# Stepwise Redesign of a Minibinder Against a DUF1987 Domain-Containing Protein

The target is a DUF1987 domain-containing protein from *Crenobacter* sp. SG2303, and the binder is a 77-residue minibinder.

Target sequence: MQNVYLAATSATPEVDFRFDSHRMSLKGESYPENAQAFYGPLLDAVGSYLAACRGANIQIDVQLAYFNSSSTKLLMSLFEQFNQAALAGNHVVVNWFHDEEDDTILEFGEEIAEDYPALELLTQALV

Starting design: MTKEEIMARMLELEEIISETGDEELFAEFEDLYDEYSEILEENGESTYESRHVKDGLFARTYALYLRQQKKKAAAAQ

Computed backbone of the complex, before any changes:
Amino acid sequence: MQNVYLAATSATPEVDFRFDSHRMSLKGESYPENAQAFYGPLLDAVGSYLAACRGANIQIDVQLAYFNSSSTKLLMSLFEQFNQAALAGNHVVVNWFHDEEDDTILEFGEEIAEDYPALELLTQALV
Amino acid sequence: MTKEEIMARMLELEEIISETGDEELFAEFEDLYDEYSEILEENGESTYESRHVKDGLFARTYALYLRQQKKKAAAAQ
Repeated sequence: MQNVYLAATSATPEVDFRFDSHRMSLKGESYPENAQAFYGPLLDAVGSYLAACRGANIQIDVQLAYFNSSSTKLLMSLFEQFNQAALAGNHVVVNWFHDEEDDTILEFGEEIAEDYPALELLTQALV
Repeated sequence: MTKEEIMARMLELEEIISETGDEELFAEFEDLYDEYSEILEENGESTYESRHVKDGLFARTYALYLRQQKKKAAAAQ
């Protein structure tokens, strides 16, 4: 499993998946014209990485100030994969970053925590 | 429908979908979301704030819809 780095664009977040250290991040905003083309390869890479994890301590930092509907669907697929990995015996921490005044982003993170209870989702207010 | 009427209907649908997971109503919600988005683009009103409102509503509605779909699948087992 090779690490994945994608620089942010005006429409897509920075992706920094350091599989060798079990640390991943998404940072920026997400409204790609073709969300499947952007996220599909990332979901495949994460899926292959998680399939090889055995009792790992996994951390993903999600700092998305905005994401559109198609990105939402693909993010939910990503969290489903992490939740399955947690159920399989890994310790999965999700750091969910939100602007202090952004109740919408915060509330979605809380919804993810309810839907994927095997994850340790921690909300992180940005100051 | 006006932009305001579409949003009012989407809010109504979100409430019902969150309780029921009704697939036909979620399909209607998705159609309204697309129409709303198109109106914003055509009117030059696709701003950070307007995108945040509609996509936040979409994200919440989709998450609750999936929750209901999972409950239905588990009950059918």

Structures and outcomes alike are computed: each verdict below condenses a prediction model's view of the interface, and none was measured in a laboratory.

## Step 1: Lysine in place of Glu19

Lysine in place of Glu19, on the binder's first helix, left the modelled interface essentially unchanged, and the starting design remained the running best. Neither the original glutamate nor the new lysine made a steady contact with the target. Reversing a charge here probably mattered little because the side chain lies away from the interface.

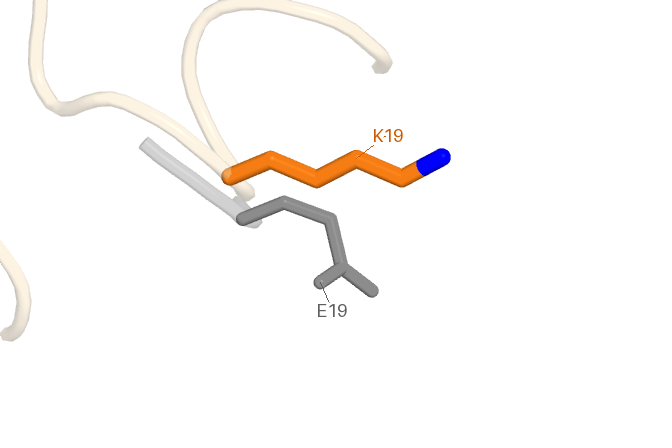
Close-up of lysine in place of Glu19, with the old side chain in gray and the new one in orange; no target residue is close enough to be drawn. Throughout, dashed lines are the polar contacts of just the one model drawn; the text follows the consensus of the predictions, so the two can differ.

## Step 2: Phenylalanine in place of Tyr33 and asparagine in place of Lys70

Phenylalanine in place of Tyr33 (second helix) and asparagine in place of Lys70 (third helix) were made together. The modelled interface improved, and the pair was carried forward as the new running best. Tyr33 had hydrogen-bonded to target Ser69 and packed against it; Phe33 kept only the packing. Lys70 gave up a salt bridge with target Glu80, and Asn70 made only slight contact with target Asp115. Elsewhere, binder Arg60 gained a salt bridge with target Glu111, and binder Arg67 a hydrogen bond to that residue's backbone. These gains may have outweighed the losses, but the step does not show which substitution was responsible.

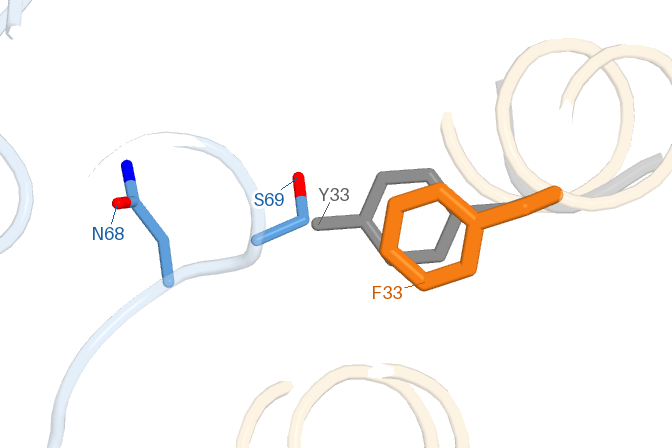
Close-up of phenylalanine in place of Tyr33, with target residues Asn68 and Ser69.

## Step 3: Tyrosine in place of Phe33

Tyrosine in place of Phe33, with Asn70 retained, scored far below the running best and was not kept. Tyr33 recovered its hydrogen bond to target Ser69, added one to that residue's backbone, and still packed there. Meanwhile binder Arg67 lost its hydrogen bond to the backbone of target Glu111 and its packing on target Asp115. With Asn70 present, then, phenylalanine was strongly preferred over tyrosine. The local contacts alone would not suggest this; the losses around Arg67 may be part of the reason.

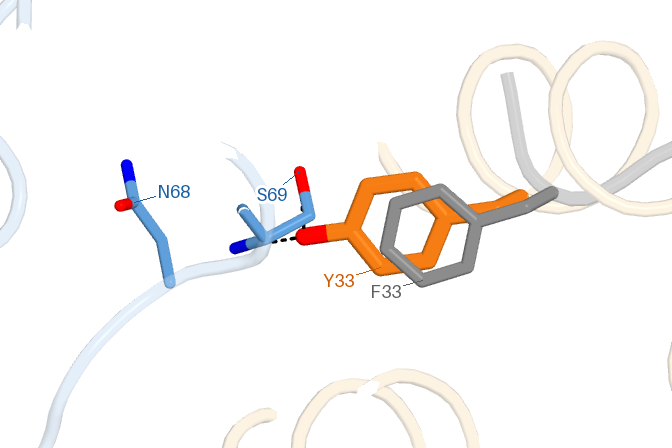
Close-up of tyrosine in place of Phe33, with target residues Asn68 and Ser69.

## Step 4: Glutamate in place of Phe33

The modelled interface deteriorated sharply with glutamate in place of Phe33, so phenylalanine stayed. Packing on target Ser69 was exchanged for a hydrogen bond to the same residue, and binder Arg67 again lost its bond to the backbone of target Glu111. A likely reason is that a charged side chain cannot replace the nonpolar surface of phenylalanine.

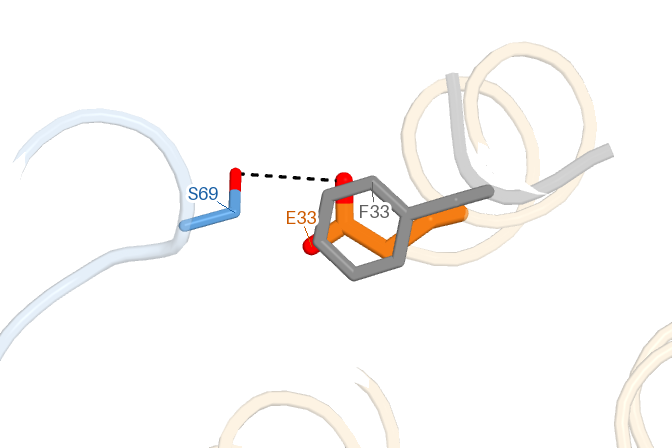
Close-up of glutamate in place of Phe33, with target residue Ser69.

## Step 5: Leucine in place of Arg60

Leucine in place of Arg60, on the third helix, scored far below the running best, which was left as it stood. Arg60 had formed a salt bridge with target Glu111. With leucine, the prediction no longer settled on a reliable placement of the binder, so no new contacts can be read. The result fits the loss of a positive charge facing an acidic residue, since leucine is nonpolar and cannot form a salt bridge.

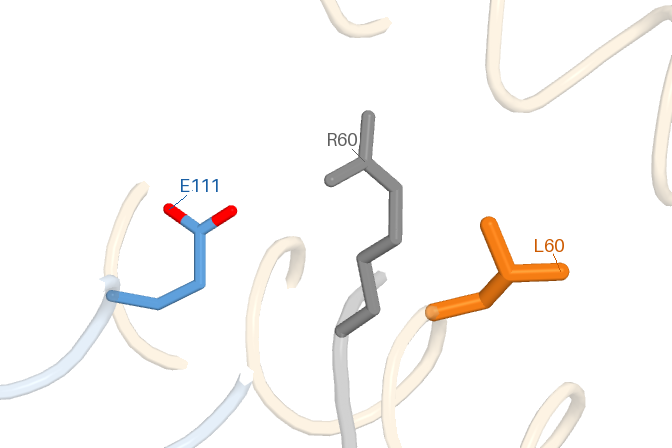
Close-up of leucine in place of Arg60, with the variant laid onto the earlier design's pose and target residue Glu111 shown.

## Step 6: Tyrosine in place of Asp55

With tyrosine in place of Asp55, on the third helix, the modelled interface became far worse, and aspartate was retained. Asp55 had hydrogen-bonded to target Tyr66 and to the backbone of target Ser69, while packing on Tyr66 and Asn68. Tyr55 packed on target Tyr31, Asn68 and Ser69 but made neither hydrogen bond. Binder Tyr48 gained packing on target Tyr66, evidently not enough to compensate. The small, acidic aspartate seems to suit this polar spot better than a bulky aromatic ring.

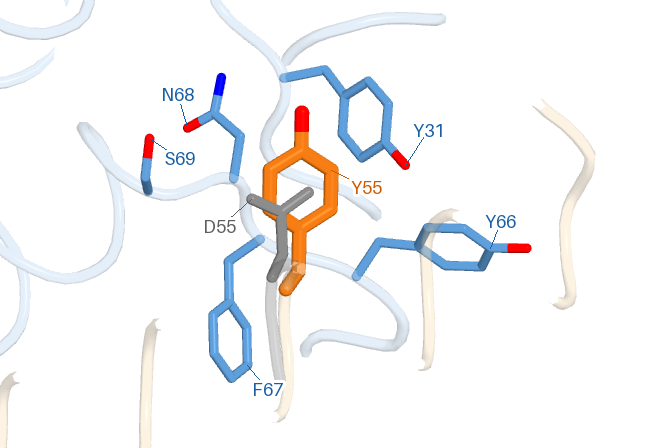
Close-up of tyrosine in place of Asp55, with target residues Tyr31, Tyr66, Phe67, Asn68 and Ser69.

## Step 7: Glutamine in place of Glu30 and histidine in place of Arg67

Two substitutions were combined: glutamine in place of Glu30 on the second helix, and histidine in place of Arg67 on the third. Together they scored below the running best and were set aside. Glu30's salt bridge with target Lys73 became a hydrogen bond. Arg67 had formed salt bridges with target Glu111, Glu114 and Asp115; His67 kept packing on the last two and hydrogen-bonded to Asp115. Binder His52 also lost its hydrogen bond to target Asp102, though it gained packing on Tyr66. Weaker charge pairing at both sites is a plausible cause, but their shares cannot be separated.

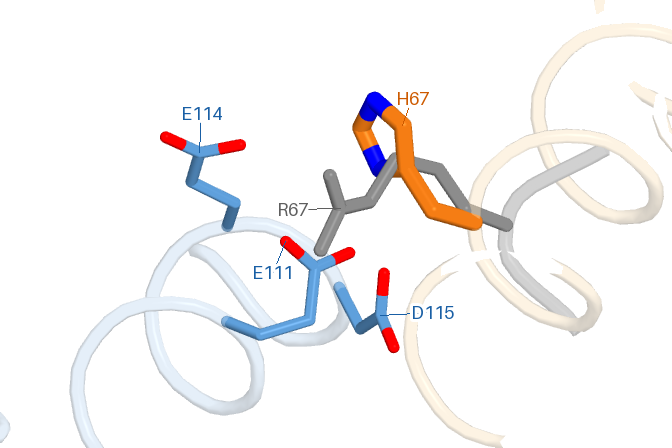
Close-up of histidine in place of Arg67, with target residues Glu111, Glu114 and Asp115.

## Step 8: Asparagine in place of Phe33 and arginine in place of Ala63

Asparagine in place of Phe33 and arginine in place of Ala63, on the third helix, made the modelled interface much worse as a pair, and neither was adopted. Asn33 hydrogen-bonded to target Ser69 but lost the packing there. Ala63 had made only marginal contacts; Arg63 formed salt bridges with target Glu111 and Asp115 and packed on both, as well as on Met76. At the same time, binder Arg67 lost its salt bridge with Glu111 and its packing on Asp115. The new arginine may simply have competed for the same acidic residues, although the change at position 33 could also account for the decline.

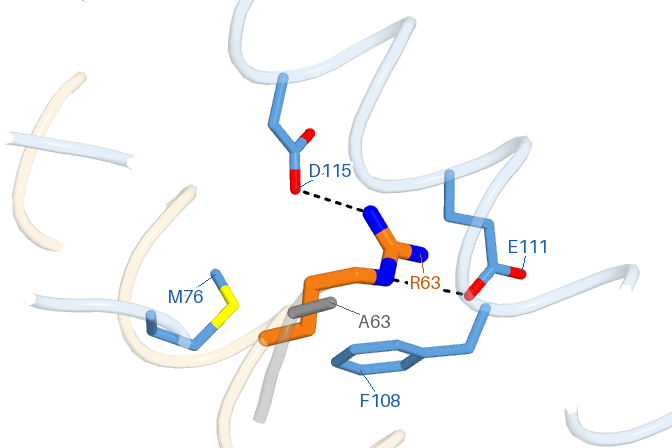
Close-up of arginine in place of Ala63, with target residues Met76, Phe108, Glu111 and Asp115.

## Step 9: Lysine in place of Glu41 and lysine in place of His52

Lysine in place of Glu41 (second helix) and lysine in place of His52 (third helix) together scored above the running best and became its next version. Position 41 had no steady target contact before or after. His52 had hydrogen-bonded to target Asp102 and packed on Ile105; Lys52 formed a salt bridge with Asp102 and a hydrogen bond to the backbone of target Ala65. Binder Tyr48 also gained a hydrogen bond to target Glu29 and packing on Tyr66. A full positive charge near Asp102 probably helped, although the substitutions were not tested separately.

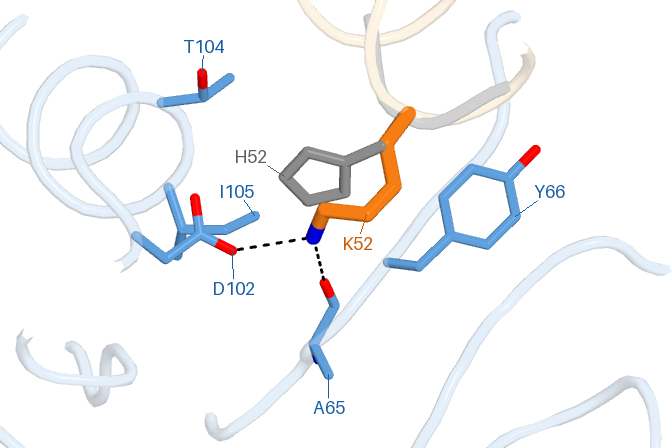
Close-up of lysine in place of His52, with target residues Ala65, Tyr66, Asp102, Thr104 and Ile105.

## Step 10: Tyrosine in place of Phe58 and lysine in place of Arg67

Tyrosine in place of Phe58 and lysine in place of Arg67, both on the third helix, produced no real change, so the running best stood. Tyr58 kept the packing on target Ser69, Thr72 and Lys73 and added a hydrogen bond to Lys73. Lys67 retained a salt bridge with target Glu114 but lost Arg67's other contacts, while binder Ala63 and Leu64 gained packing nearby. Gains and losses may have offset one another, which would leave the separate effects hidden.

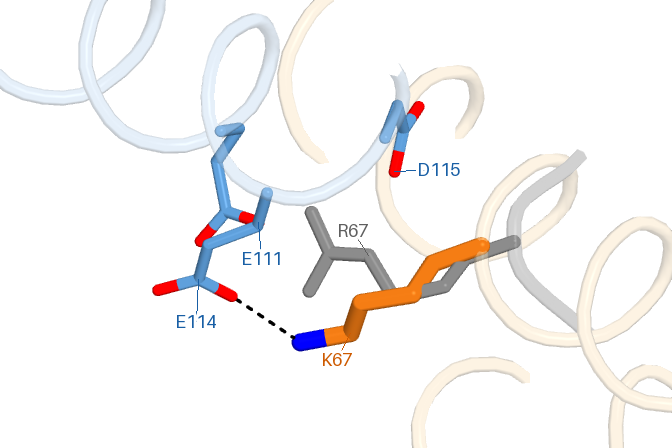
Close-up of lysine in place of Arg67, with target residues Glu111, Glu114 and Asp115.

## Step 11: Glutamate in place of Lys52

Glutamate in place of Lys52 scored far below the running best, and lysine was kept. The salt bridge with target Asp102 and the hydrogen bond to the backbone of Ala65 both disappeared, leaving two negative charges close together. Repulsion between like charges is the likely explanation.

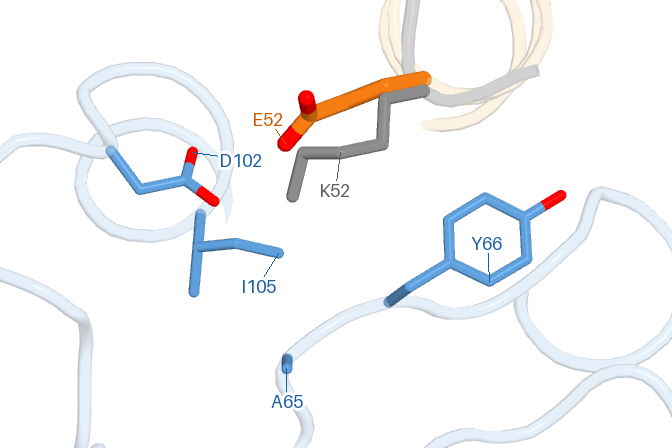
Close-up of glutamate in place of Lys52, with target residues Ala65, Tyr66, Asp102 and Ile105.

## Step 12: Tyrosine in place of Arg67

The modelled interface improved with tyrosine in place of Arg67, and this single substitution was carried forward. Arg67 had formed salt bridges with target Glu111 and Asp115, a hydrogen bond to the backbone of Glu111, and packing on Glu114 and Asp115. Tyr67 kept only that packing, while binder Ala63 gained packing on target Phe108. The contact list does not fully explain a gain that came with the loss of charge pairing; the aromatic ring may simply pack more favorably here.

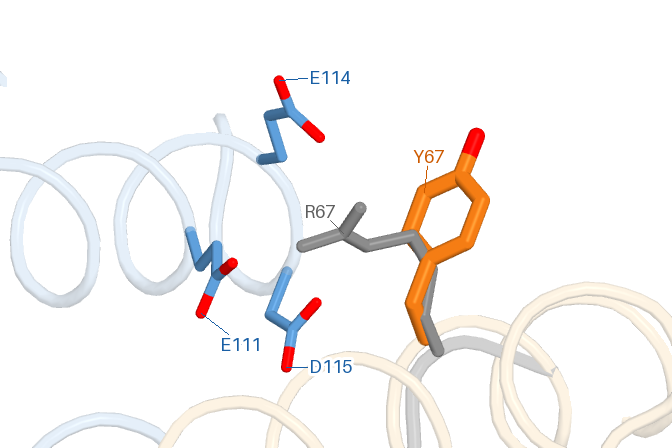
Close-up of tyrosine in place of Arg67, with target residues Glu111, Glu114 and Asp115.

## Step 13: Methionine in place of Phe58

Methionine in place of Phe58 caused a large deterioration in the modelled interface, and phenylalanine remained. Phe58 had packed on target Ser69, Thr72 and Lys73; with Met58 the model gave no dependable placement. Methionine is also nonpolar, so the aromatic ring itself appears to matter here.

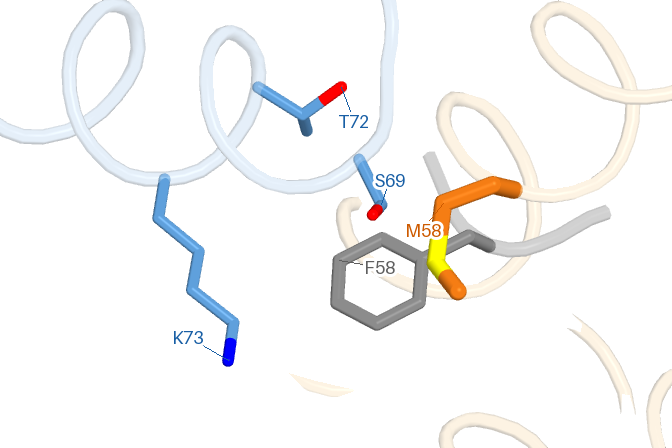
Close-up of methionine in place of Phe58, with target residues Ser69, Thr72 and Lys73.

## Step 14: Serine in place of Phe33 and asparagine in place of Arg60

Serine in place of Phe33 and asparagine in place of Arg60 together scored far below the running best and were dropped. The starting contacts were Phe33's packing on target Ser69 and Arg60's salt bridge with target Glu111. The variant's predicted placement was too uncertain to interpret. Losing nonpolar surface at one site and positive charge at the other could each contribute.

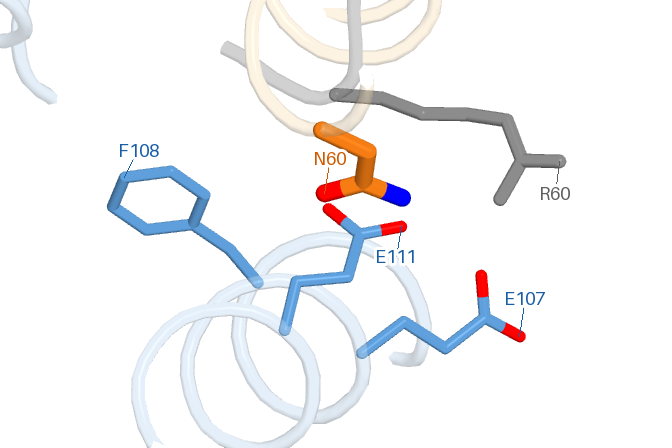
Close-up of asparagine in place of Arg60, with the variant laid onto the earlier design's pose and target residues Glu107, Phe108 and Glu111 shown.

## Step 15: Tyrosine in place of Arg51 and leucine in place of Ala63

Tyrosine in place of Arg51 and leucine in place of Ala63, both on the third helix, left the modelled interface far worse, and the running best was unchanged. Arg51 had packed on target Tyr66 and Ala63 on target Phe108. No trustworthy arrangement was predicted for the variant. Leucine's extra bulk may not fit at position 63, but the loss of Arg51 is an equally open explanation.

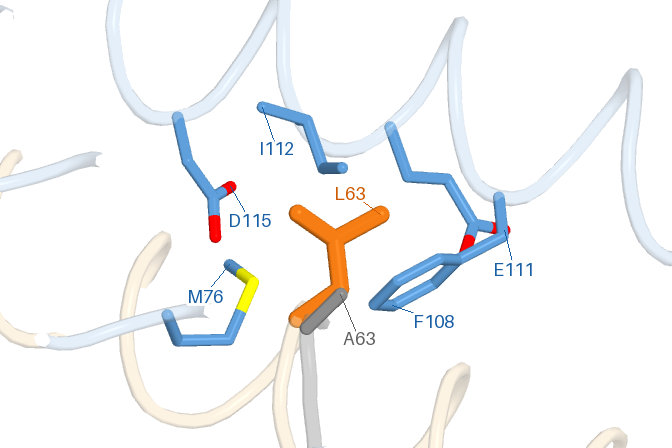
Close-up of leucine in place of Ala63, with the variant laid onto the earlier design's pose and target residues Met76, Phe108, Glu111, Ile112 and Asp115 shown.

## Step 16: Arginine in place of Phe58

Arginine in place of Phe58 scored far below the running best, so phenylalanine was retained. The packing on target Ser69, Thr72 and Lys73 could no longer be relied on, as the model did not place the variant with confidence. Putting a positive charge beside target Lys73, in place of an aromatic ring, is a likely source of the trouble.

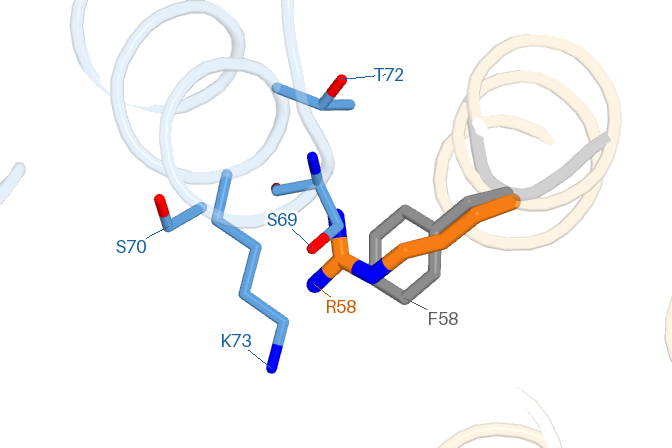
Close-up of arginine in place of Phe58, with the variant laid onto the earlier design's pose and target residues Ser69, Ser70, Thr72 and Lys73 shown.

## Step 17: Histidine in place of Lys52 and serine in place of Tyr62

Histidine in place of Lys52 and serine in place of Tyr62, both on the third helix, made the modelled interface much worse together, and neither was kept. Lys52 had paired with target Asp102 and hydrogen-bonded to the backbone of Ala65, while Tyr62 had packed on target Thr72, Lys73 and Met76. The variant had no reliable predicted placement. Serine offers far less surface for packing than tyrosine, but the two effects remain entangled.

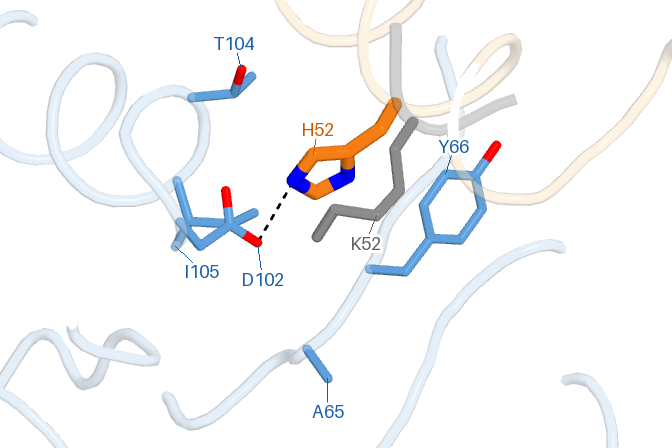
Close-up of histidine in place of Lys52, with target residues Ala65, Tyr66, Asp102, Thr104 and Ile105.

## Final design

The design from step 12 was the overall best, and its modelled interface scored far above that of the start. It carries Phe33, Lys41, Lys52, Tyr67 and Asn70.

Final design: MTKEEIMARMLELEEIISETGDEELFAEFEDLFDEYSEILKENGESTYESRKVKDGLFARTYALYLYQQNKKAAAAQ

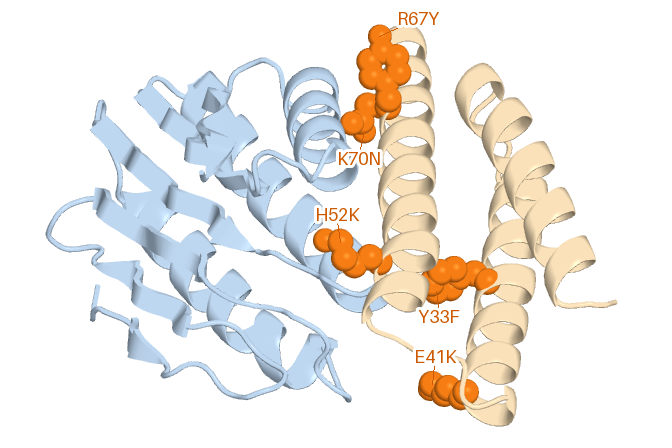
The whole final complex, with the target in pale blue, the binder in pale orange, and the side chains that differ from the start as orange spheres.

## What this target wants from a binder

The predictions favor a third helix that combines aromatic packing with well-placed charges, supported by the second helix. Phe58 should stay aromatic: methionine and arginine each failed alone, while tyrosine was tolerated alongside a second substitution. Phe33 was clearly preferred over tyrosine and glutamate, even though both could hydrogen-bond to target Ser69.

Charge should complement the target. Position 52 favors lysine over glutamate near target Asp102, and position 60 favors arginine over leucine beside target Glu111. Asp55 is best left small and acidic, where it reaches target Tyr66 and the backbone of Ser69. Position 67 is the exception: tyrosine outscored arginine despite its acidic neighbors, so more salt bridges do not guarantee a better prediction.

Other lessons are tentative because the substitutions came in pairs. Keeping Glu30 opposite target Lys73, Arg51 against Tyr66, Tyr62 over Thr72, Lys73 and Met76, and a small alanine at position 63 is the cautious choice. Substitutions to avoid are those that strip away aromatic surface at positions 33 and 58 or place like charges together. Position 19, away from the interface, appears to offer little leverage.